# Designing a minibinder against a DUF4156 domain-containing protein

The target is a DUF4156 domain-containing protein: MKTLLLIAAWIPAVALAAPPRCESWPINMGLVHLKNAGMTDPTKLDESKTKAKLIASEKVGKDLYRQIYDITYRERTGNTIEIITSSEASSEECSMSGVDVYVVSRKIIGQ

The starting minibinder is: MSELEKKFRAFVDLVKSGSDDDEKLHELYRELGDYVKENKEEAREFFKSQGLDPEAMVALGLGALAKEFPELFQ

Computed backbone of the complex, before any changes:
Amino acid sequence: MKTLLLIAAWIPAVALAAPPRCESWPINMGLVHLKNAGMTDPTKLDESKTKAKLIASEKVGKDLYRQIYDITYRERTGNTIEIITSSEASSEECSMSGVDVYVVSRKIIGQ
Amino acid sequence: MSELEKKFRAFVDLVKSGSDDDEKLHELYRELGDYVKENKEEAREFFKSQGLDPEAMVALGLGALAKEFPELFQ
Repeated sequence: MKTLLLIAAWIPAVALAAPPRCESWPINMGLVHLKNAGMTDPTKLDESKTKAKLIASEKVGKDLYRQIYDITYRERTGNTIEIITSSEASSEECSMSGVDVYVVSRKIIGQ
Repeated sequence: MSELEKKFRAFVDLVKSGSDDDEKLHELYRELGDYVKENKEEAREFFKSQGLDPEAMVALGLGALAKEFPELFQ
């Protein structure tokens, strides 16, 4: 009887499994789409300053997650561009879909 | 022209054309990436022969590939 309580404690640990770490794919295609839209030039960016935050990861299939990233690119001038991306990833592949890009325009600071 | 070079140019040329065809870009990226995954030594030699380092790969829209296979650029 009391052993059933130990099984219930196990369930929360399974629910805490980390989402796939797949930021490189949406960062990559975010730059491609921004470049092709004439909004930035990848050669002007400080890639070490690119920030990506996973803001949502929803299981939509057996091993398939719809992931939403908030990505900020930084130009060497200090200007930034913020986008929201939507793409699909699995535990083994980050590029399970193309990347939808939504531009969250940022103001030019002090220029 | 090798199969690797054909796949590489297919993706890179589409990016350079200014295409917003995300589905086609994804398709070509996966074809290239799958080939690179299965043919890493060939890919290392090809990228070296083209003078491509990780920074150059970012400029071509292949930064994610360079991040996934950093060993190809050492």

Every structure here is a computer prediction, and every outcome is calculated from the modelled interface rather than measured.

## The binder's second helix

What does p.Asp22Met do to the starting design? The candidate is far less likely to bind, by the model. The binder's Asp22 hydrogen-bonds to the target's His33 and the backbone of Val99, and rests against His33 and Gly98. Methionine cannot make comparable hydrogen bonds, which may be why no reliable complex emerges.

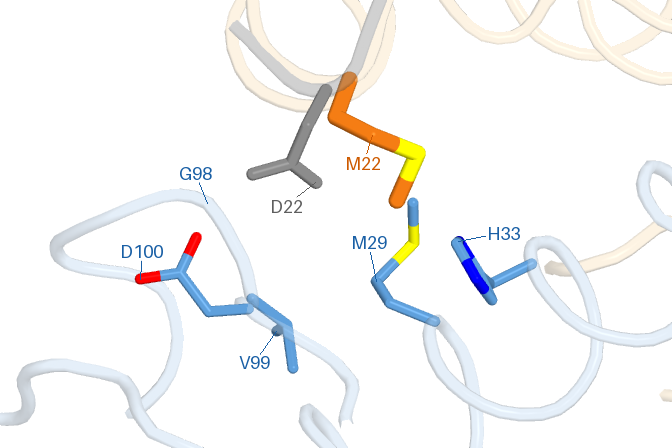
The p.Asp22Met site with target His33, Val99 and Asp100; in the close-ups, old side chains are gray, new ones orange and target residues blue. Each close-up shows one of several predicted models, with close polar atoms joined by dashes; the discussion ignores those that don't recur across predictions.

How about an aromatic ring there, p.Asp22Phe? The calculation strongly disfavors it. Again the model cannot place the binder with confidence, suggesting that hydrophobic bulk is a poor substitute for aspartate's polar contacts.

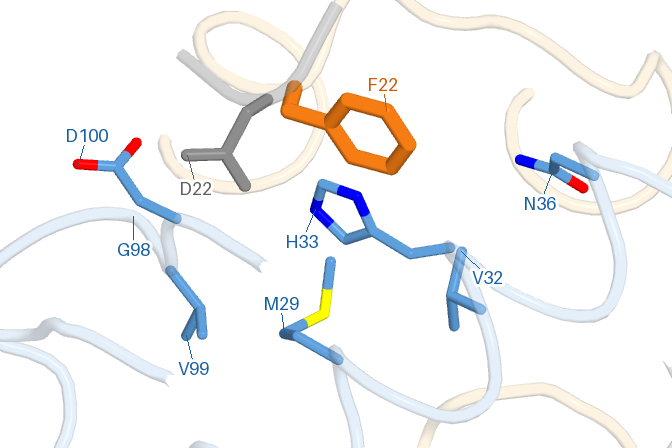
Substitution p.Asp22Phe beside target His33, Gly98, Val99 and Asp100.

Further along the helix, what follows from p.Tyr29Ala? A much weaker binder is expected. Tyr29 lies against the target's Trp25 and Ser95, and a methyl group probably leaves that space unfilled. The resulting pose is uncertain.

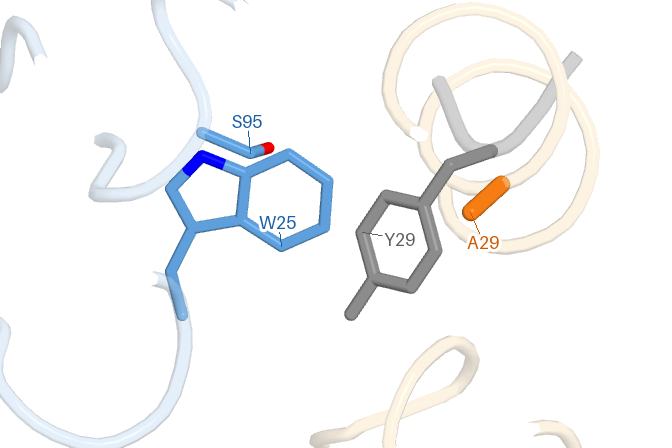
The p.Tyr29Ala variant overlaid on the starting pose, with target Trp25 and Ser95.

And p.Leu25Phe, one turn back? It is predicted to bind far more weakly. The binder's Leu25 makes a hydrophobic contact with the target's Met29. Phenylalanine is hydrophobic too, so its larger, rigid shape may be the problem, though there is no dependable pose to check.

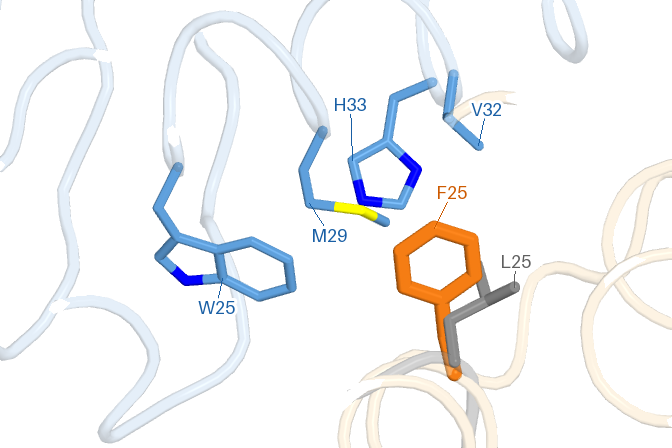
The p.Leu25Phe variant superimposed on the starting pose, near target Met29 and Val32.

How does p.Tyr29Asn fare? Binding becomes much less likely, by the model, which settles on no convincing arrangement. A small amide presumably cannot cover the target's Trp25 as the tyrosine ring does.

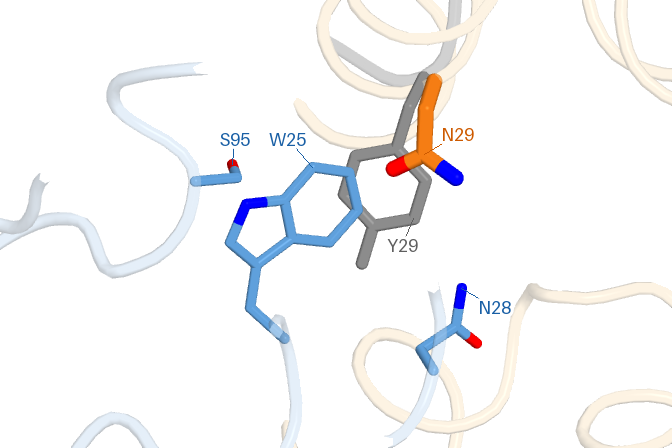
The p.Tyr29Asn variant laid over the starting pose, with target Trp25, Asn28 and Ser95.

What happens with p.Asp22Asn? This candidate is predicted to bind much more tightly and becomes the current lead. Aspartate sits close to the target's Asp100, pairing two negative charges. Asparagine keeps the hydrogen bonds to His33 and the Val99 backbone and adds one to Asp100, so a likely repulsion becomes an attraction with almost no change in size. Nearby, the binder's His26 trades contact with the target's Trp25 for Met96.

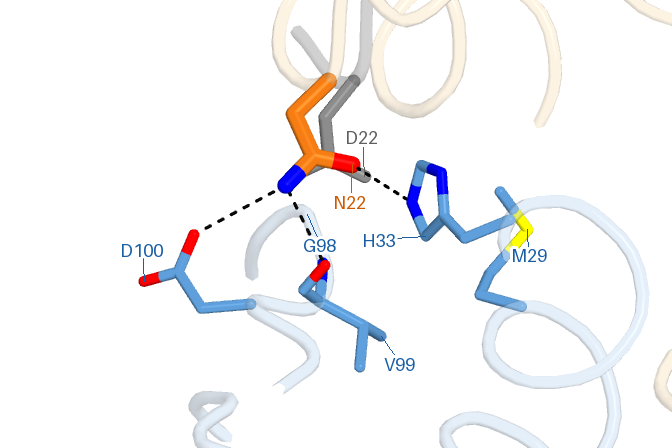
Substitution p.Asp22Asn among target His33, Val99 and Asp100.

What does p.Gly33Lys do on top of that? The calculation favors it, and Lys33 joins Asn22 in the current lead. Glycine has no consistent contact with the target, whereas lysine reaches Glu93 and forms a salt bridge. Lysine also generally suits a helix better than glycine, which could contribute.

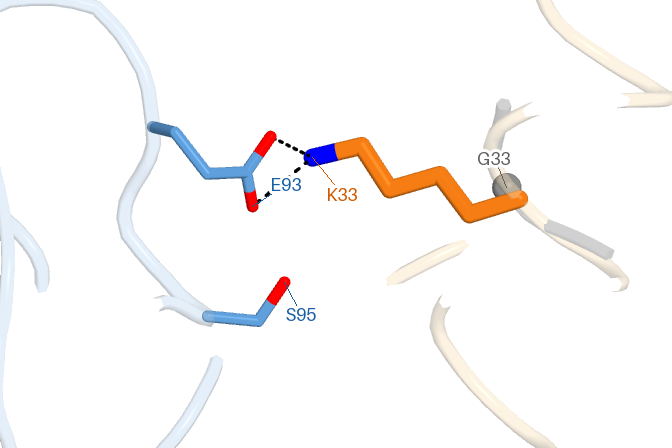
Substitution p.Gly33Lys with target Glu93 and Ser95.

## The fifth helix and the target's Trp25

What is the effect of p.Ala64Glu? The candidate is expected to be a far weaker binder than the current lead. Ala64 nestles against the target's Ser24, Trp25 and Asn28. Glutamate hydrogen-bonds to Ser24 and the Trp25 backbone, but the binder's backbone at positions 61, 63 and 64 loses its hydrogen bonding to Asn28. Arg30 on the binder also swaps packing against Glu93 for a salt bridge. The large, charged side chain seems to disturb a close fit that the new bonds cannot make up for.

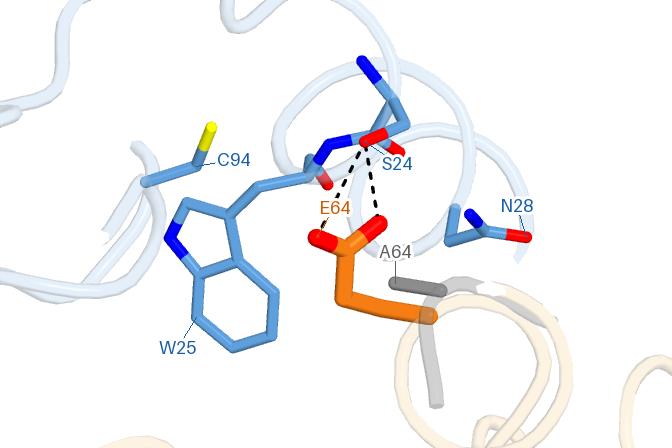
Substitution p.Ala64Glu facing target Ser24, Trp25 and Asn28.

## The second helix and the target's Glu93 to Asp100

Where does p.Asn22Glu leave the design? It is heavily disfavored by the calculation. Asparagine's hydrogen bonds to the target's His33, Val99 and Asp100 disappear, and a negative charge returns beside Asp100. Glutamate apparently shares aspartate's drawback while being too long to make its bonds.

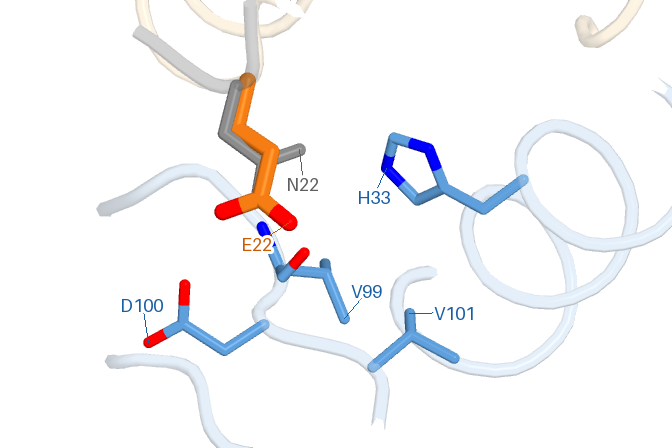
Substitution p.Asn22Glu near target His33, Val99 and Asp100.

What about p.Arg30Gln? The model rates it far less likely to bind. Arg30 lies along the target's Glu93 and Ser95 and hydrogen-bonds to the Ser95 backbone. Glutamine offers only a hydrogen bond to the serine's side chain. Arginine's reach, and perhaps its positive charge near Glu93, appear to matter.

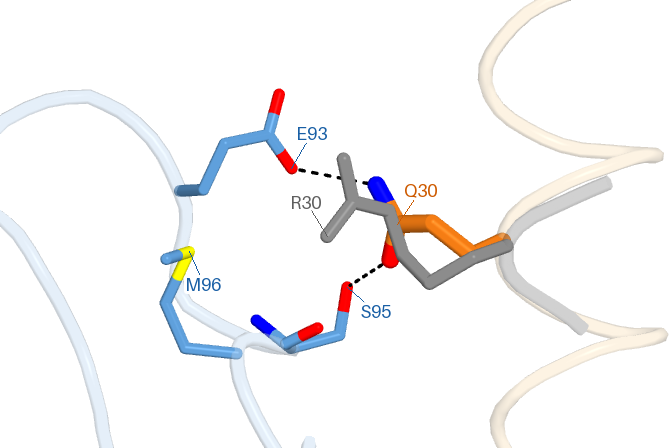
Substitution p.Arg30Gln alongside target Glu93, Ser95 and Met96.

How does the model respond to p.Tyr29Leu? It predicts much weaker binding, and the binder's placement is unreliable. Leucine is sizeable and hydrophobic, so those traits alone seem insufficient. The target's Trp25 and Ser95 may call for a broad, flat ring.

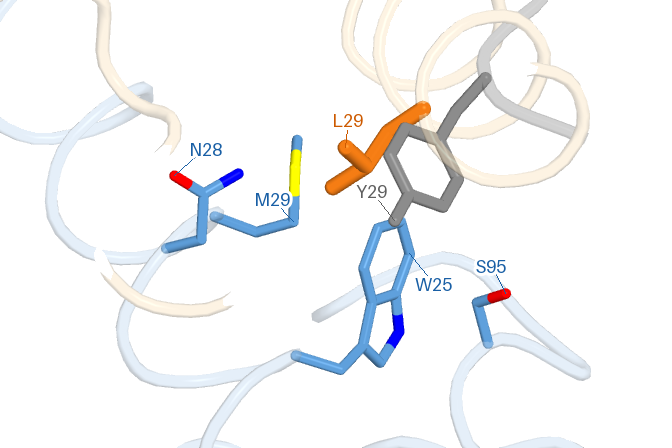
Substitution p.Tyr29Leu with target Trp25, Asn28, Met29 and Ser95.

What comes of p.Lys33His? A weaker binder is expected. Shorter and mostly uncharged at neutral pH, histidine only grazes the target's Glu93, and lysine's salt bridge is gone. The binder's Arg30 forms its own salt bridge to Glu93, perhaps softening the loss, but gives up its packing there and moves its hydrogen bond from the Ser95 backbone to the side chain.

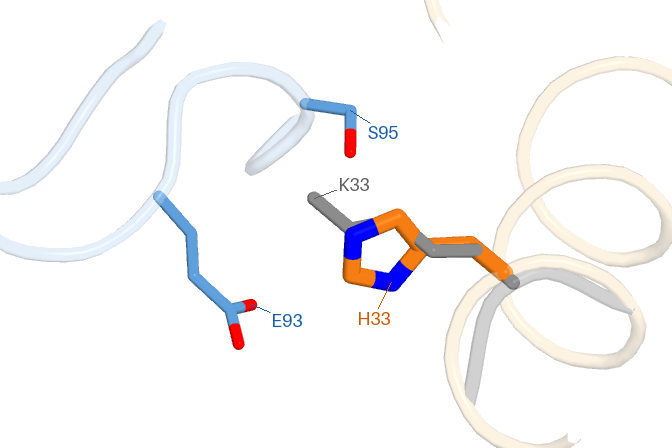
Substitution p.Lys33His next to target Glu93 and Ser95.

## The fifth helix and the target's Ser24

What does a charge reversal, p.Lys67Asp, bring? Tighter binding is predicted, and the current lead now carries Asn22, Lys33 and Asp67. Lysine hardly reaches the target's Ser24, while aspartate sits against it and hydrogen-bonds to both Ser24 and Asn28. The binder's Lys33 also settles against Glu93.

As with p.Ala64Glu, the binder's backbone at positions 61, 63 and 64 stops bonding to Asn28. Here, however, a side chain takes over that partner, which may explain the different result.

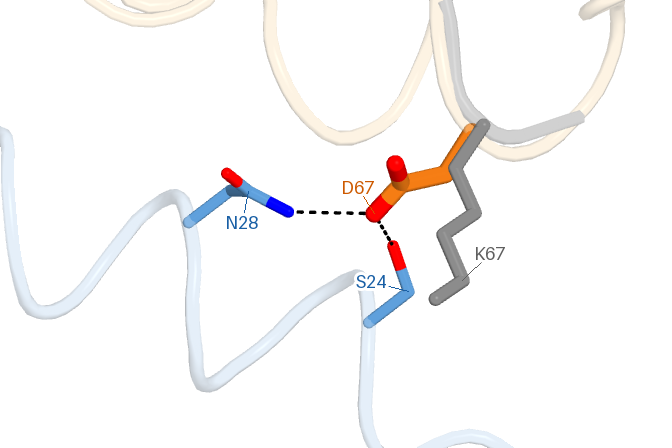
Substitution p.Lys67Asp with target Ser24 and Asn28.

## The second helix and the loop before it

How does p.Tyr29Thr compare with the current lead? It is far less likely to bind, by the model, and yields no trustworthy pose. Threonine has a hydroxyl like tyrosine, but no ring to lay against the target's Trp25 and Ser95. That missing ring is common to alanine, asparagine, leucine and threonine, making it the simplest explanation.

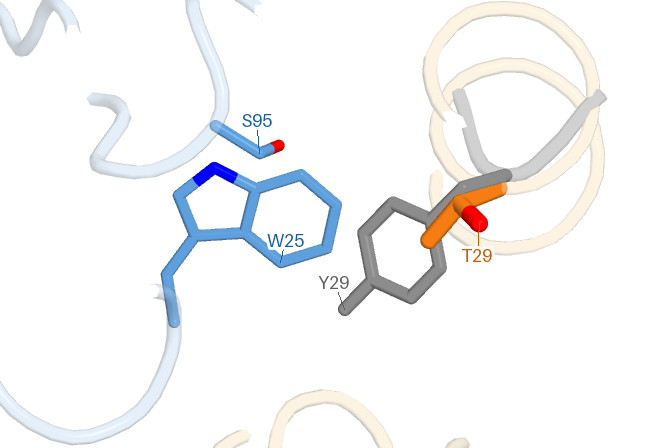
The p.Tyr29Thr variant overlaid on the lead's pose, with target Trp25 and Ser95.

What happens under p.Arg30Asn? The calculation disfavors it by a wide margin. Asparagine keeps the hydrogen bond to the target's Ser95 backbone and adds one to its side chain. However, arginine's packing on Glu93 and Ser95 is lost, as is Lys33's packing on Glu93. As with glutamine, hydrogen bonding alone does not seem to replace a long, positive side chain.

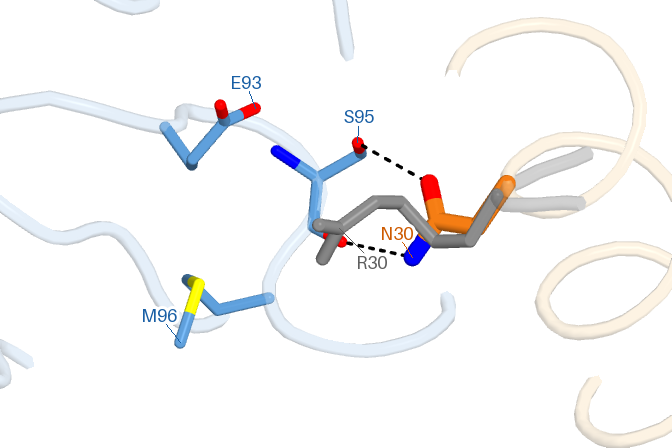
Substitution p.Arg30Asn beside target Glu93, Ser95 and Met96.

And what of p.Asn22Phe? This candidate is expected to be a much weaker binder. The ring leans on the target's His33 but forfeits the hydrogen bonds to His33, Val99 and Asp100. Together with the earlier methionine and phenylalanine candidates, this suggests that asparagine's advantage takes more than removing a negative charge.

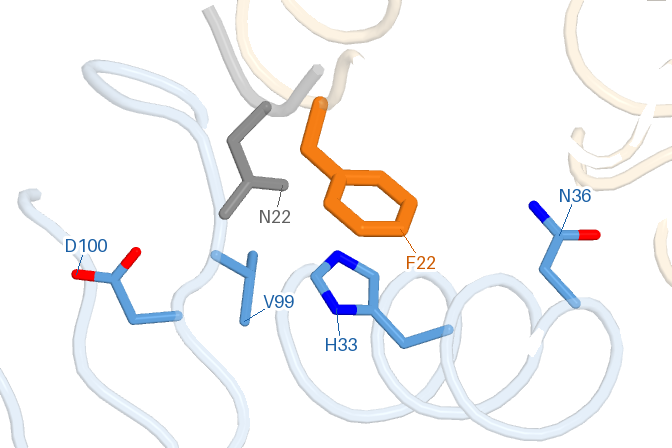
Substitution p.Asn22Phe with target His33, Asn36, Val99 and Asp100.

In the preceding loop, what does p.Gly18Asn do? It is predicted to bind more weakly. Glycine just brushes the target's Asn36, whereas asparagine presses against it and hydrogen-bonds to Lys35. Elsewhere, the binder's Asn22 gains packing on the target's His33, while Lys33 loses its packing on Glu93. These contacts do not clearly explain the decline; the loop may simply benefit from glycine's flexibility.

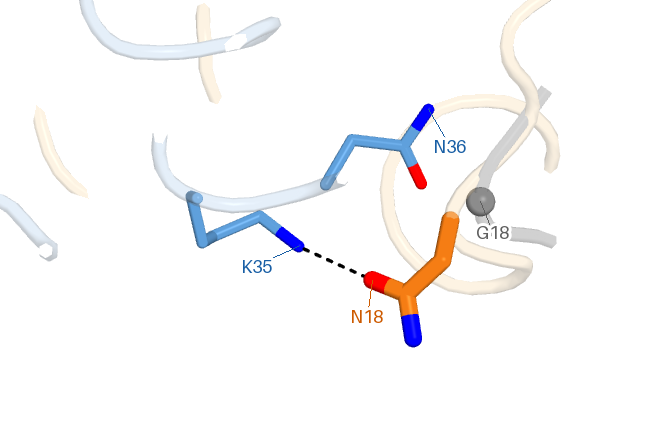
Substitution p.Gly18Asn near target Lys35 and Asn36.

## The whole interface

The best design overall is p.Asp22Asn + p.Gly33Lys + p.Lys67Asp. It is predicted to bind much more tightly than the starting design, with a confidently modelled interface.

Its sequence is: MSELEKKFRAFVDLVKSGSDDNEKLHELYRELKDYVKENKEEAREFFKSQGLDPEAMVALGLGALADEFPELFQ

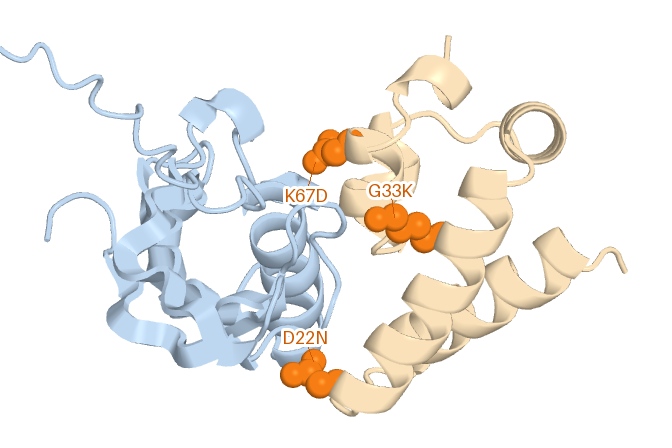
The final complex, with the target pale blue, the binder pale orange and the side chains that differ from the start as orange spheres.

The predictions favor a binder whose second helix carries most of the interface. Position 22 prefers asparagine, a compact, neutral side chain that hydrogen-bonds to the target's His33, Val99 backbone and Asp100. Leucine at 25 suits the target's Met29, and tyrosine at 29 covers Trp25 and Ser95. Long, positive side chains, arginine at 30 and lysine at 33, suit the loop around Glu93. The binder's His26 also bonds to that loop's backbone, though no candidate tests it.

On the fifth helix, the calculations favor a small alanine at 64 against the target's Trp25, and aspartate at 67 to hydrogen-bond with Ser24 and Asn28.

They disfavor acidic or hydrophobic side chains at 22, phenylalanine at 25, non-aromatic replacements at 29, shorter neutral residues at 30 and 33, glutamate at 64 and asparagine at 18. In these models, a new hydrogen bond helps most where the packing around it survives.